Minibinder variants against a Flavobacterium CheY-like domain

Target, a CheY chemotaxis protein or CheY-like receiver domain from Flavobacterium: MPQKKIYIIDDDPIYKLVTKKLIEKTNLFSHTKEFSNGSEAFEYFESTKDIPEVILLDLEMPEMDGWEFLTEFCSLEKRLHKESTIYIASSSIAIEDKEKAKKYKCVKAFLSKPINLEKLESIAGED

Starting design, a 65-residue minibinder: PSPEMRSMIESFAKLAKKLKRAGQLERQRRSAMRQKNAPSLDPVTKDLLQAALVHLDRLLAEQAQ

Co-folded model of the target and the binder:
């Protein structure tokens, strides 16, 4: 079975670099890309149609928050007949965020930062 | 050092210089330290965060001179 693509949408540059290096070290994924905000990521997906199997999404971004991204992206993947699995990565997980996320079928789970090796292995193993 | 380790060191050094130019060294150091102190952190992830902190700390020390 082909290895999955895993993309990162987050405004924390240290977190993104550490996570990218960990992804590369594991060889569990075919490749990765990173984006600094939801608008940058959405424009890339819309223009290229390069939709990854896995997205690690931060909800706390200053320009376009993760909720706006989720709304736009879920609409896009329906039109393209594509399915991504989105994991929300957050430094703290609020109950109201979990309830709000239930409205988005593409959201699989919440993961606390940092994303570590065990979490990456679990993500790669999901069908 | 392994090619993976050399690449990692170079990437963190470049990022730390960009953060210095943007005036974000202290904020990013606090974020990296918070992540390094997360419970149940595996050794590989801990080593990566420590490597980032080395470069951030070096540049912060240079600013204090």
């Amino acid at each position: 079975m082909p290895q999955k693509k895993i993309y990162i949408i987050d405004d924390d540059p240290i977190y993104k670099l550490v996570t990218k290096k960990l992804i590369e070290k594991t060889n569990l994924f075919s490749h990765t890309k990173e984006f600094s905000n939801g608008s940058e990521a959405f424009e890339y997906f819309e223009s290229t149609k390069d939709i990854p199997e896995v997205i690690l999404l931060d909800l706390e971004m200053p320009e376009m928050d993760g909720w706006e991204f989720l709304t736009e992206f879920c609409s896009l993947e329906k039109r393209l007949h594509k399915e991504s699995t989105i994991y929300i990565a957050s430094s703290s997980i609020a109950i109201e965020d979990k309830e709000k996320a239930k409205k988005y079928k593409c959201v699989k789970a919440f993961l606390s930062k940092p994303i570590n090796l065990e979490k990456l292995e679990s993500i790669a193993g999901e069908d | 050092p392994s090619p993976e380790m050399r690449s990692m060191i170079e990437s963190f050094a470049k990022l730390a210089k960009k953060l210095k130019r943007a005036g974000q060294l202290e904020r990013q150091r606090r974020s990296a330290m918070r992540q390094k102190n997360a419970p149940s952190l595996d050794p590989v992830t801990k080593d990566l965060l420590q490597a980032a902190l080395v470069h951030l700390d070096r540049l912060l020390a240079e600013q204090a001179q």

The site was a largely hydrophobic helical surface formed by target P13, I14, Y15, L17, V18 and L22. It was bordered by target D12, K21 and K25, and by the loop running through P114 toward L117. In the starting design, binder helices 1 and 3 covered the helical surface, helix 2 lay by its D12 end, and the binder loop before helix 3 met target P114 and L117.

All structures and binding effects described here were computed, not measured. Each step made an edit to the working design, the best one up to that point, and was judged against it.

Step 1. D42T, in the binder loop, sharply decreased predicted affinity. The aspartate had rested against target L117 and hydrogen bonded to its backbone, whereas the threonine variant could not be placed reliably. A carboxylate is a good acceptor for backbone NH groups, and a neutral, branched side chain probably could not stand in for it. The starting design was kept.

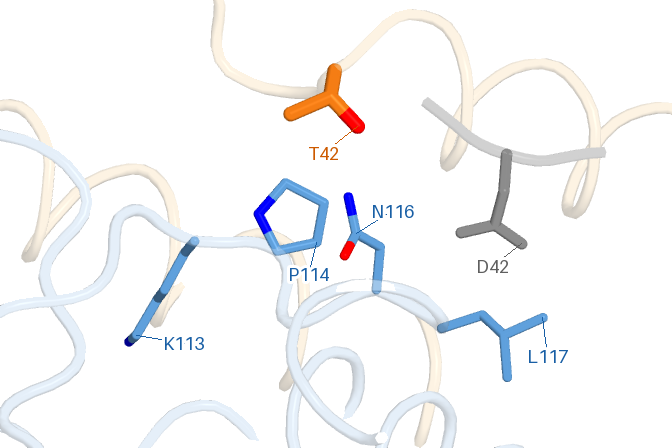
D42T overlaid on the earlier pose, with the old side chain gray, the new one orange, and target K113, P114, N116 and L117 blue. Throughout, dashed lines are the polar contacts of just the one model drawn; a bond that most other predictions lack is treated as absent in the text.

Step 2. L19K, in helix 1, was disfavored by the calculation and dropped. Leucine had made a hydrophobic contact with target I14, and with lysine no dependable binding mode emerged. The likely cost was bringing a charge up to a nonpolar side chain.

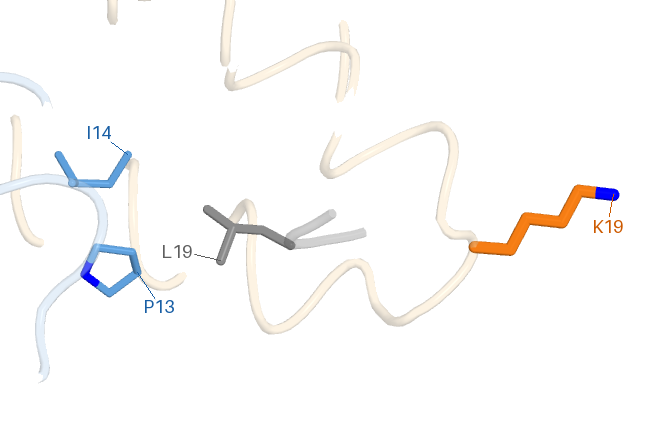
L19K overlaid on the earlier pose, with target P13 and I14.

Step 3. L19F, at the same position, decreased predicted affinity, so leucine stayed. Phenylalanine preserved the hydrophobic character of the side chain facing target I14, yet the pose was uncertain. Taken with the lysine result, this suggested that leucine's size and shape mattered as well as its lack of polarity.

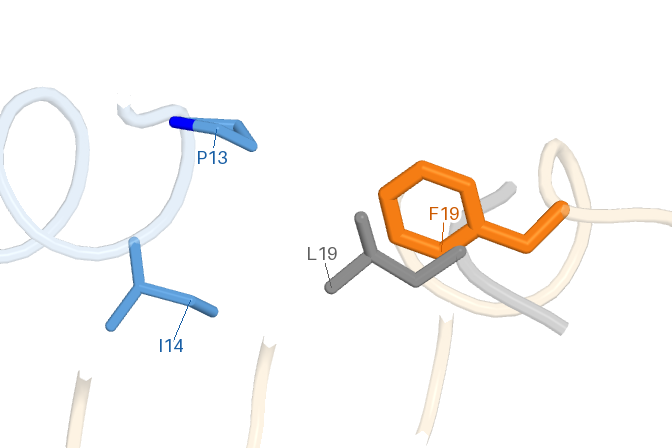
L19F beside target P13 and I14.

Step 4. With L15K, in helix 1, predicted affinity decreased. Binder L15 had lain across target P13, I14 and L17, a patch that offers an ammonium group little in return for its lost water. That mismatch was a plausible cause, although the variant gave no trustworthy pose in which to check it. The edit was dropped.

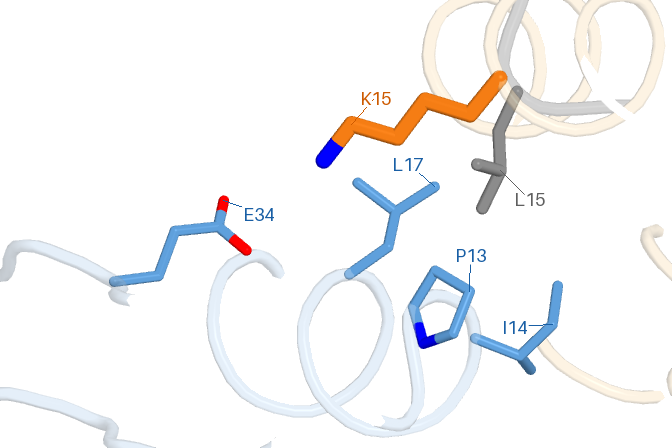
L15K overlaid on the earlier pose, with target P13, I14, L17 and E34.

Step 5. L41A, in the binder loop, greatly increased predicted affinity. Alanine kept leucine's contact with target P114, while the neighboring binder S40 gained hydrogen bonds to the backbone of target K113 and P114 and, through its own backbone, to target N116. The smaller side chain apparently let the two loops settle together, outweighing a lost hydrogen bond between binder S11 and target K21. This variant became the working design.

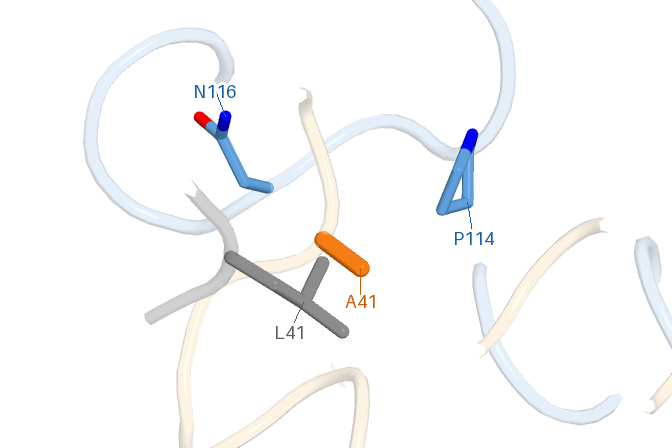
L41A beside target P114 and N116.

Step 6. The calculation strongly disfavored L15Y, in helix 1. Where leucine had reached target P13, I14 and L17, tyrosine touched only P13. Contacts shifted along the helix: binder S7 gained a hydrogen bond to target K21, binder M8 met target L17, binder F12 traded target V18 for I14, and binder L19 lost I14. The bulky, polar-tipped ring may have unseated this part of the helix. Leucine was retained.

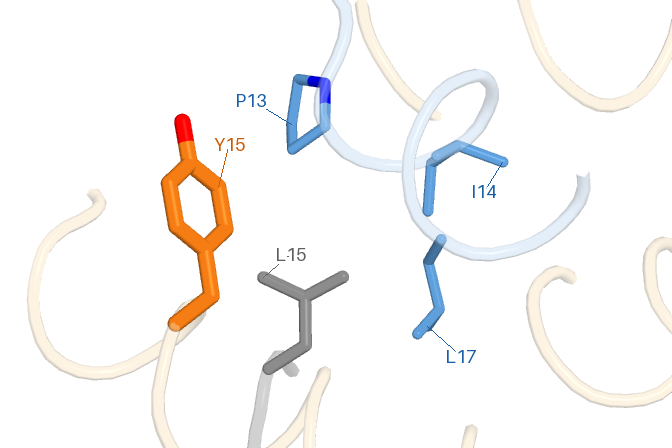
L15Y beside target P13, I14 and L17.

Step 7. Q28N, in helix 2, increased predicted affinity and joined L41A in the working design. Glutamine had leaned on target P13, while asparagine, the same amide on a shorter stem, only grazed target D12, P13 and I14. The contacts did not explain the gain.

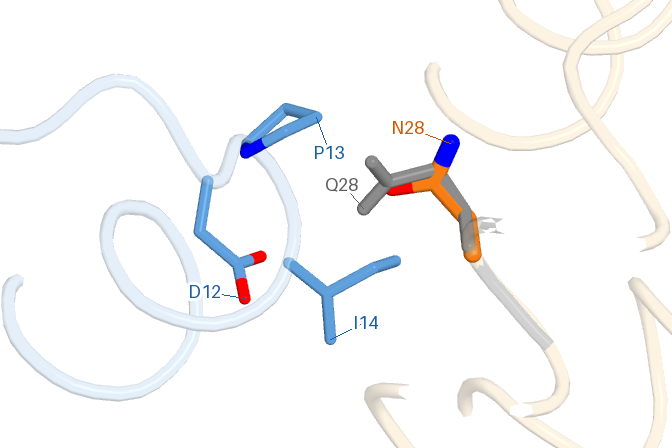
Q28N beside target D12, P13 and I14.

Step 8. D42E, in the binder loop, brought a large decrease in predicted affinity and was dropped. In the working design, aspartate sat against target N116 and hydrogen bonded to the backbone of target L117. Glutamate kept the charge but added a methylene, and the complex no longer had a well-defined arrangement. Since threonine had also been disfavored, the position seemed to need a carboxylate at aspartate's particular reach.

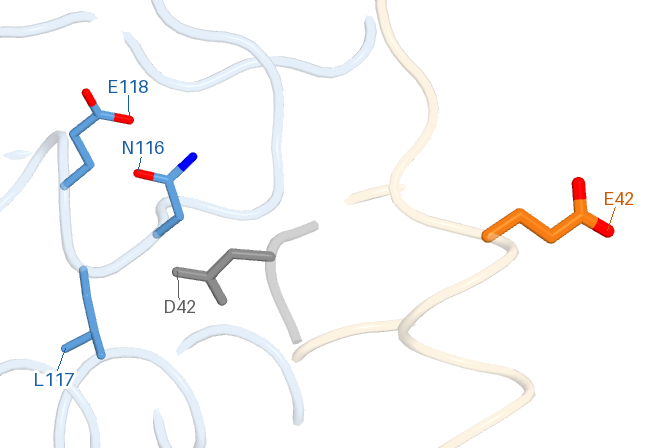
D42E overlaid on the earlier pose, with target N116, L117 and E118.

Step 9. M8F, in helix 1, was favored by the calculation. Methionine had touched only target K21, whereas phenylalanine lay against L17, V18 and K21, and this broader coverage of nonpolar surface probably accounted for the gain. Binder S7 also formed a hydrogen bond to target K21, and binder N28 settled onto target I14. In exchange, binder F12 lost target V18, and binder L15 and L19 lost target I14. The working design now carried M8F/Q28N/L41A.

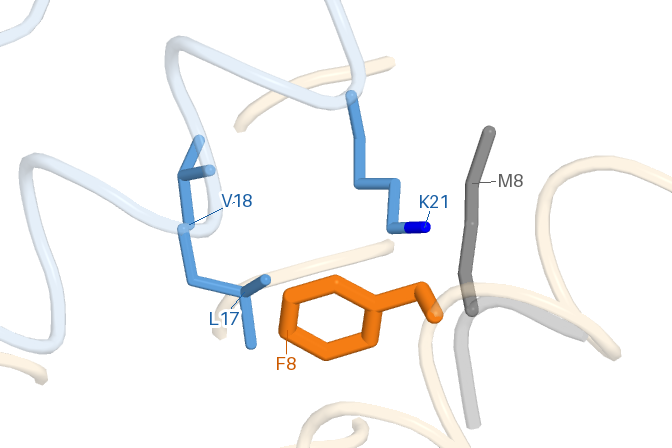
M8F beside target L17, V18 and K21.

Step 10. R27N, in helix 2, left predicted affinity about the same and was not adopted. Arginine had only brushed target D11, and asparagine made no lasting contact with the target, while binder L15 regained target I14. Despite their opposite charges, binder R27 and target D11 appeared to contribute little as a pair.

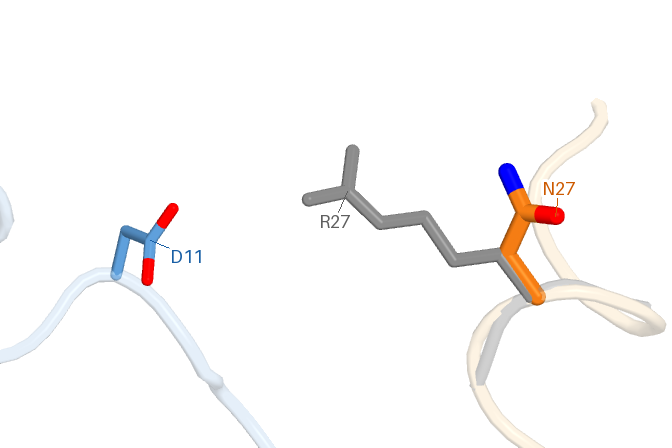
R27N beside target D11.

Step 11. A41Q, in the binder loop, was strongly disfavored by the calculation. Alanine had fitted against target P114, but the glutamine variant found no convincing pose. Both nonpolar leucine and polar glutamine had now fared much worse than alanine, which pointed to size: a longer side chain probably held the two loops apart. Alanine stayed.

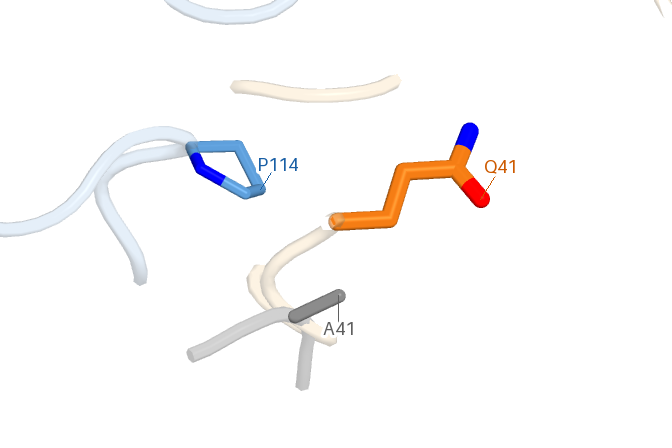
A41Q overlaid on the earlier pose, with target P114.

Step 12. With A32E, in helix 2, predicted affinity decreased steeply. Alanine had made only glancing contact with target I14, and the variant's placement was unresolved. Glutamate may have been too large for the space, or repelled by the nearby target D58, E60 and D97, so a light contact was no guarantee of room for change. The edit was dropped.

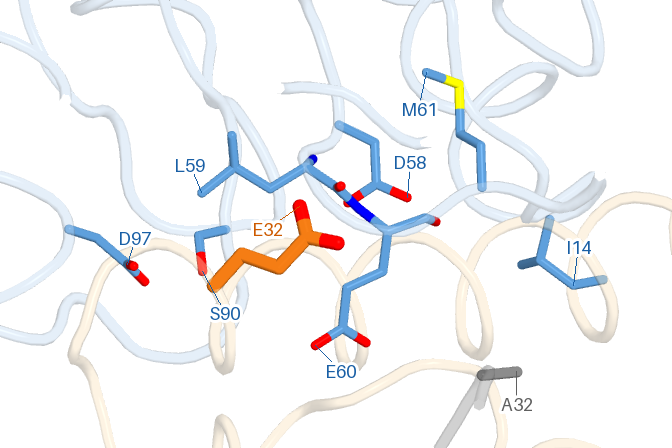
A32E overlaid on the earlier pose, with target residues including I14, D58, E60 and D97.

Step 13. S11E, in helix 1, made little difference to predicted affinity. Serine had touched target L17 and, in this working design, again hydrogen bonded to target K21. Glutamate kept the L17 contact and formed salt bridges with target K20 and K21, while binder L15 regained target I14. Surface salt bridges often barely repay the cost of shedding water and ordering flexible side chains, which may have been the case here. Serine was kept.

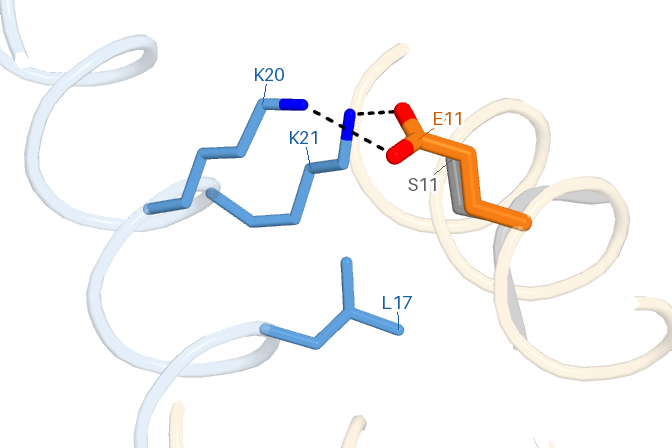
S11E beside target L17, K20 and K21.

Step 14. S40N, in the binder loop, was roughly neutral in the calculation and was not carried forward. Serine had hydrogen bonded to the backbone of target K113 and P114, and asparagine did so with target S112 and P114. The bond from the binder backbone to target N116 persisted. Either small polar side chain seemed able to tie the loops together.

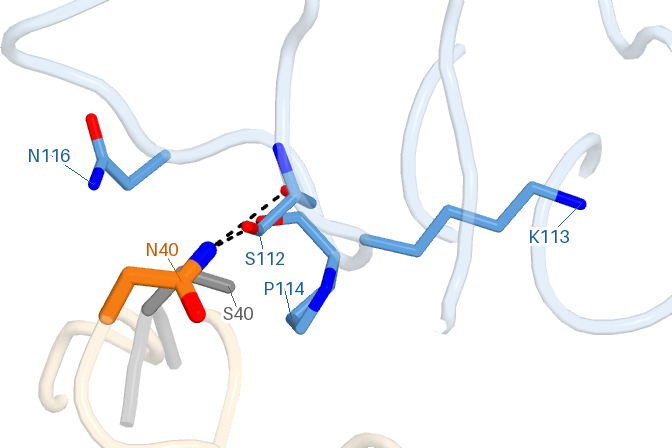
S40N beside target S112, K113, P114 and N116.

Step 15. S40P, at the same position, greatly decreased predicted affinity. Serine's hydrogen bonds to target K113, P114 and N116 gave way to a complex too uncertain to interpret. Proline has neither a hydroxyl nor a backbone NH, and it restricts the backbone's shape, so it probably could not support the pairing between the loops. Serine remained.

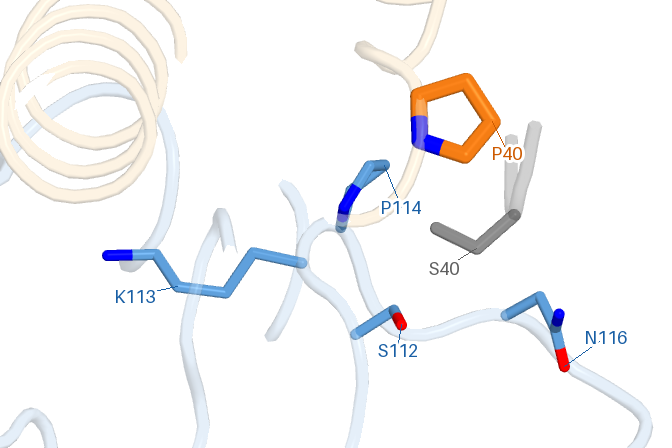
S40P overlaid on the earlier pose, with target S112, K113, P114 and N116.

Step 16. After L15M, in helix 1, predicted affinity was essentially unchanged. Methionine kept leucine's contacts with target P13 and L17 and added I14, while the salt bridge between binder E4 and target K25 was lost. Unlike lysine or tyrosine, methionine is both nonpolar and close to leucine in size, which likely explained why it was tolerated. The working design kept leucine.

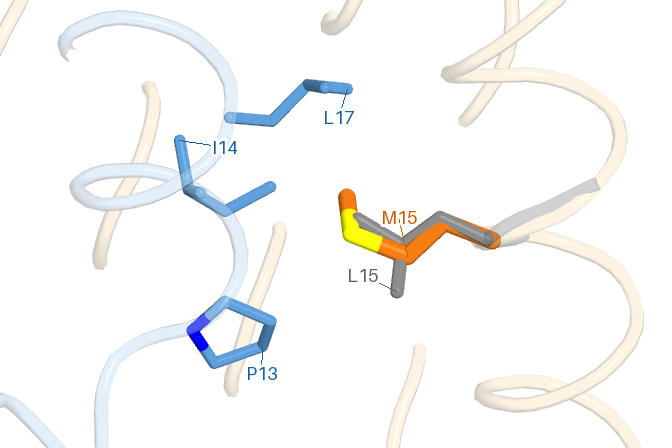
L15M beside target P13, I14 and L17.

Step 17. E10D, in helix 1, had no clear effect on predicted affinity and was set aside. Neither side chain made a persistent contact with the target, so shortening this one while keeping its charge presumably left the interface alone.

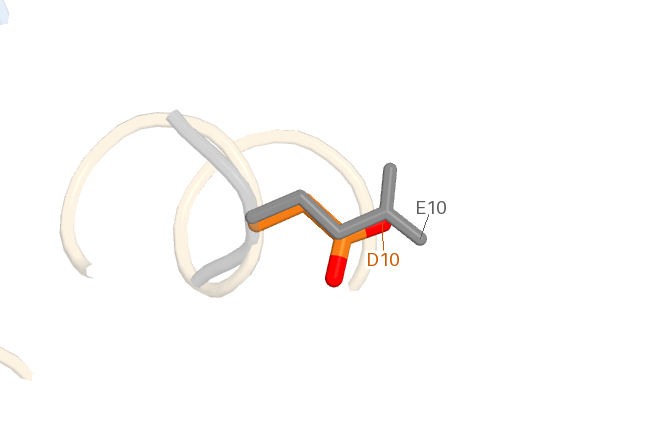
E10D, with no target residue close enough to be drawn.

Step 18. R27L, in helix 2, was heavily disfavored by the calculation. Arginine had scarcely reached target D11, yet the leucine variant could not be positioned with confidence, a result the contacts did not account for. Asparagine had been tolerated here, so loss of the charge alone was an unlikely cause, and the position may simply prefer a polar residue. Arginine was retained.

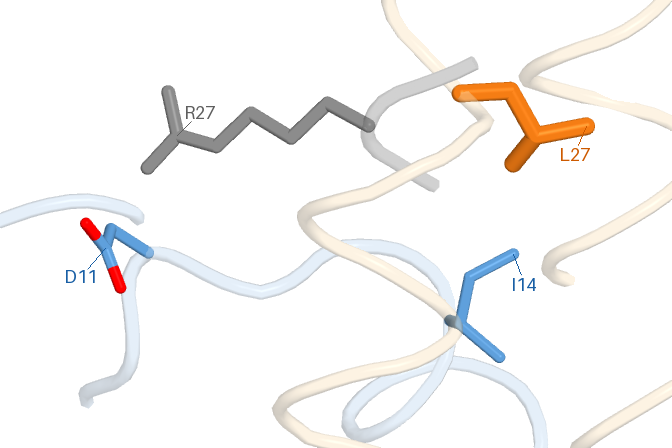
R27L overlaid on the earlier pose, with target D11 and I14.

Step 19. N28Y, in helix 2, left predicted affinity about level and was not adopted. Asparagine had rested on target I14, whereas tyrosine spread over D12, P13 and I14. Binder L15 regained target I14, but binder A41 lost target P114, so gains around the helix may have been offset at the loop.

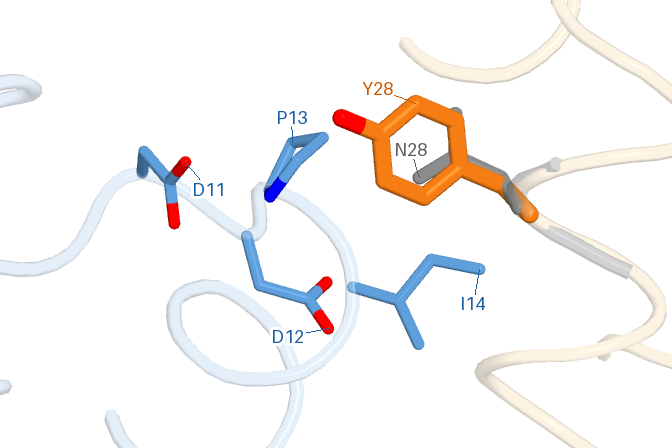
N28Y beside target D11, D12, P13 and I14.

The best design overall was M8F/Q28N/L41A, the working design since step 9. Its predicted affinity was far higher than that of the starting design, and its interface was modelled with confidence.

Final design: PSPEMRSFIESFAKLAKKLKRAGQLERNRRSAMRQKNAPSADPVTKDLLQAALVHLDRLLAEQAQ

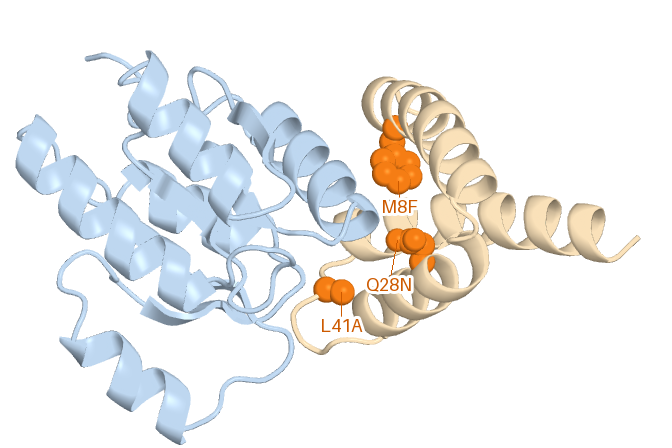
The whole final complex, with the target pale blue, the binder pale orange, and the side chains changed by M8F/Q28N/L41A as orange spheres.

Against this target, the predictions favored a binder that covered the hydrophobic helix with well-fitted nonpolar side chains. An aromatic ring at binder position 8 suited target L17, V18 and K21, and leucine or methionine at position 15 suited target P13 and L17. Leucine was also preferred at position 19, although its contact with target I14 was absent from the final model. Binder F12, V44, L48 and L49 completed the cover, while binder E4, S7 and S11 met the target lysines and binder S31 and Q35 hydrogen bonded to target D12. Of these, only S11 was varied, and glutamate served about as well. At position 28, asparagine was favored over glutamine and later matched by tyrosine, so no simple size rule applied.

At the target loop, the predictions favored a close fit held by hydrogen bonds to the backbone: serine or asparagine at binder position 40, a side chain as small as alanine at 41, and aspartate at 42. They argued against proline at 40, longer side chains at 41, and threonine or even glutamate at 42. In the binder helices, the residues to avoid were lysine or tyrosine at 15, lysine or phenylalanine at 19, leucine at 27 and glutamate at 32.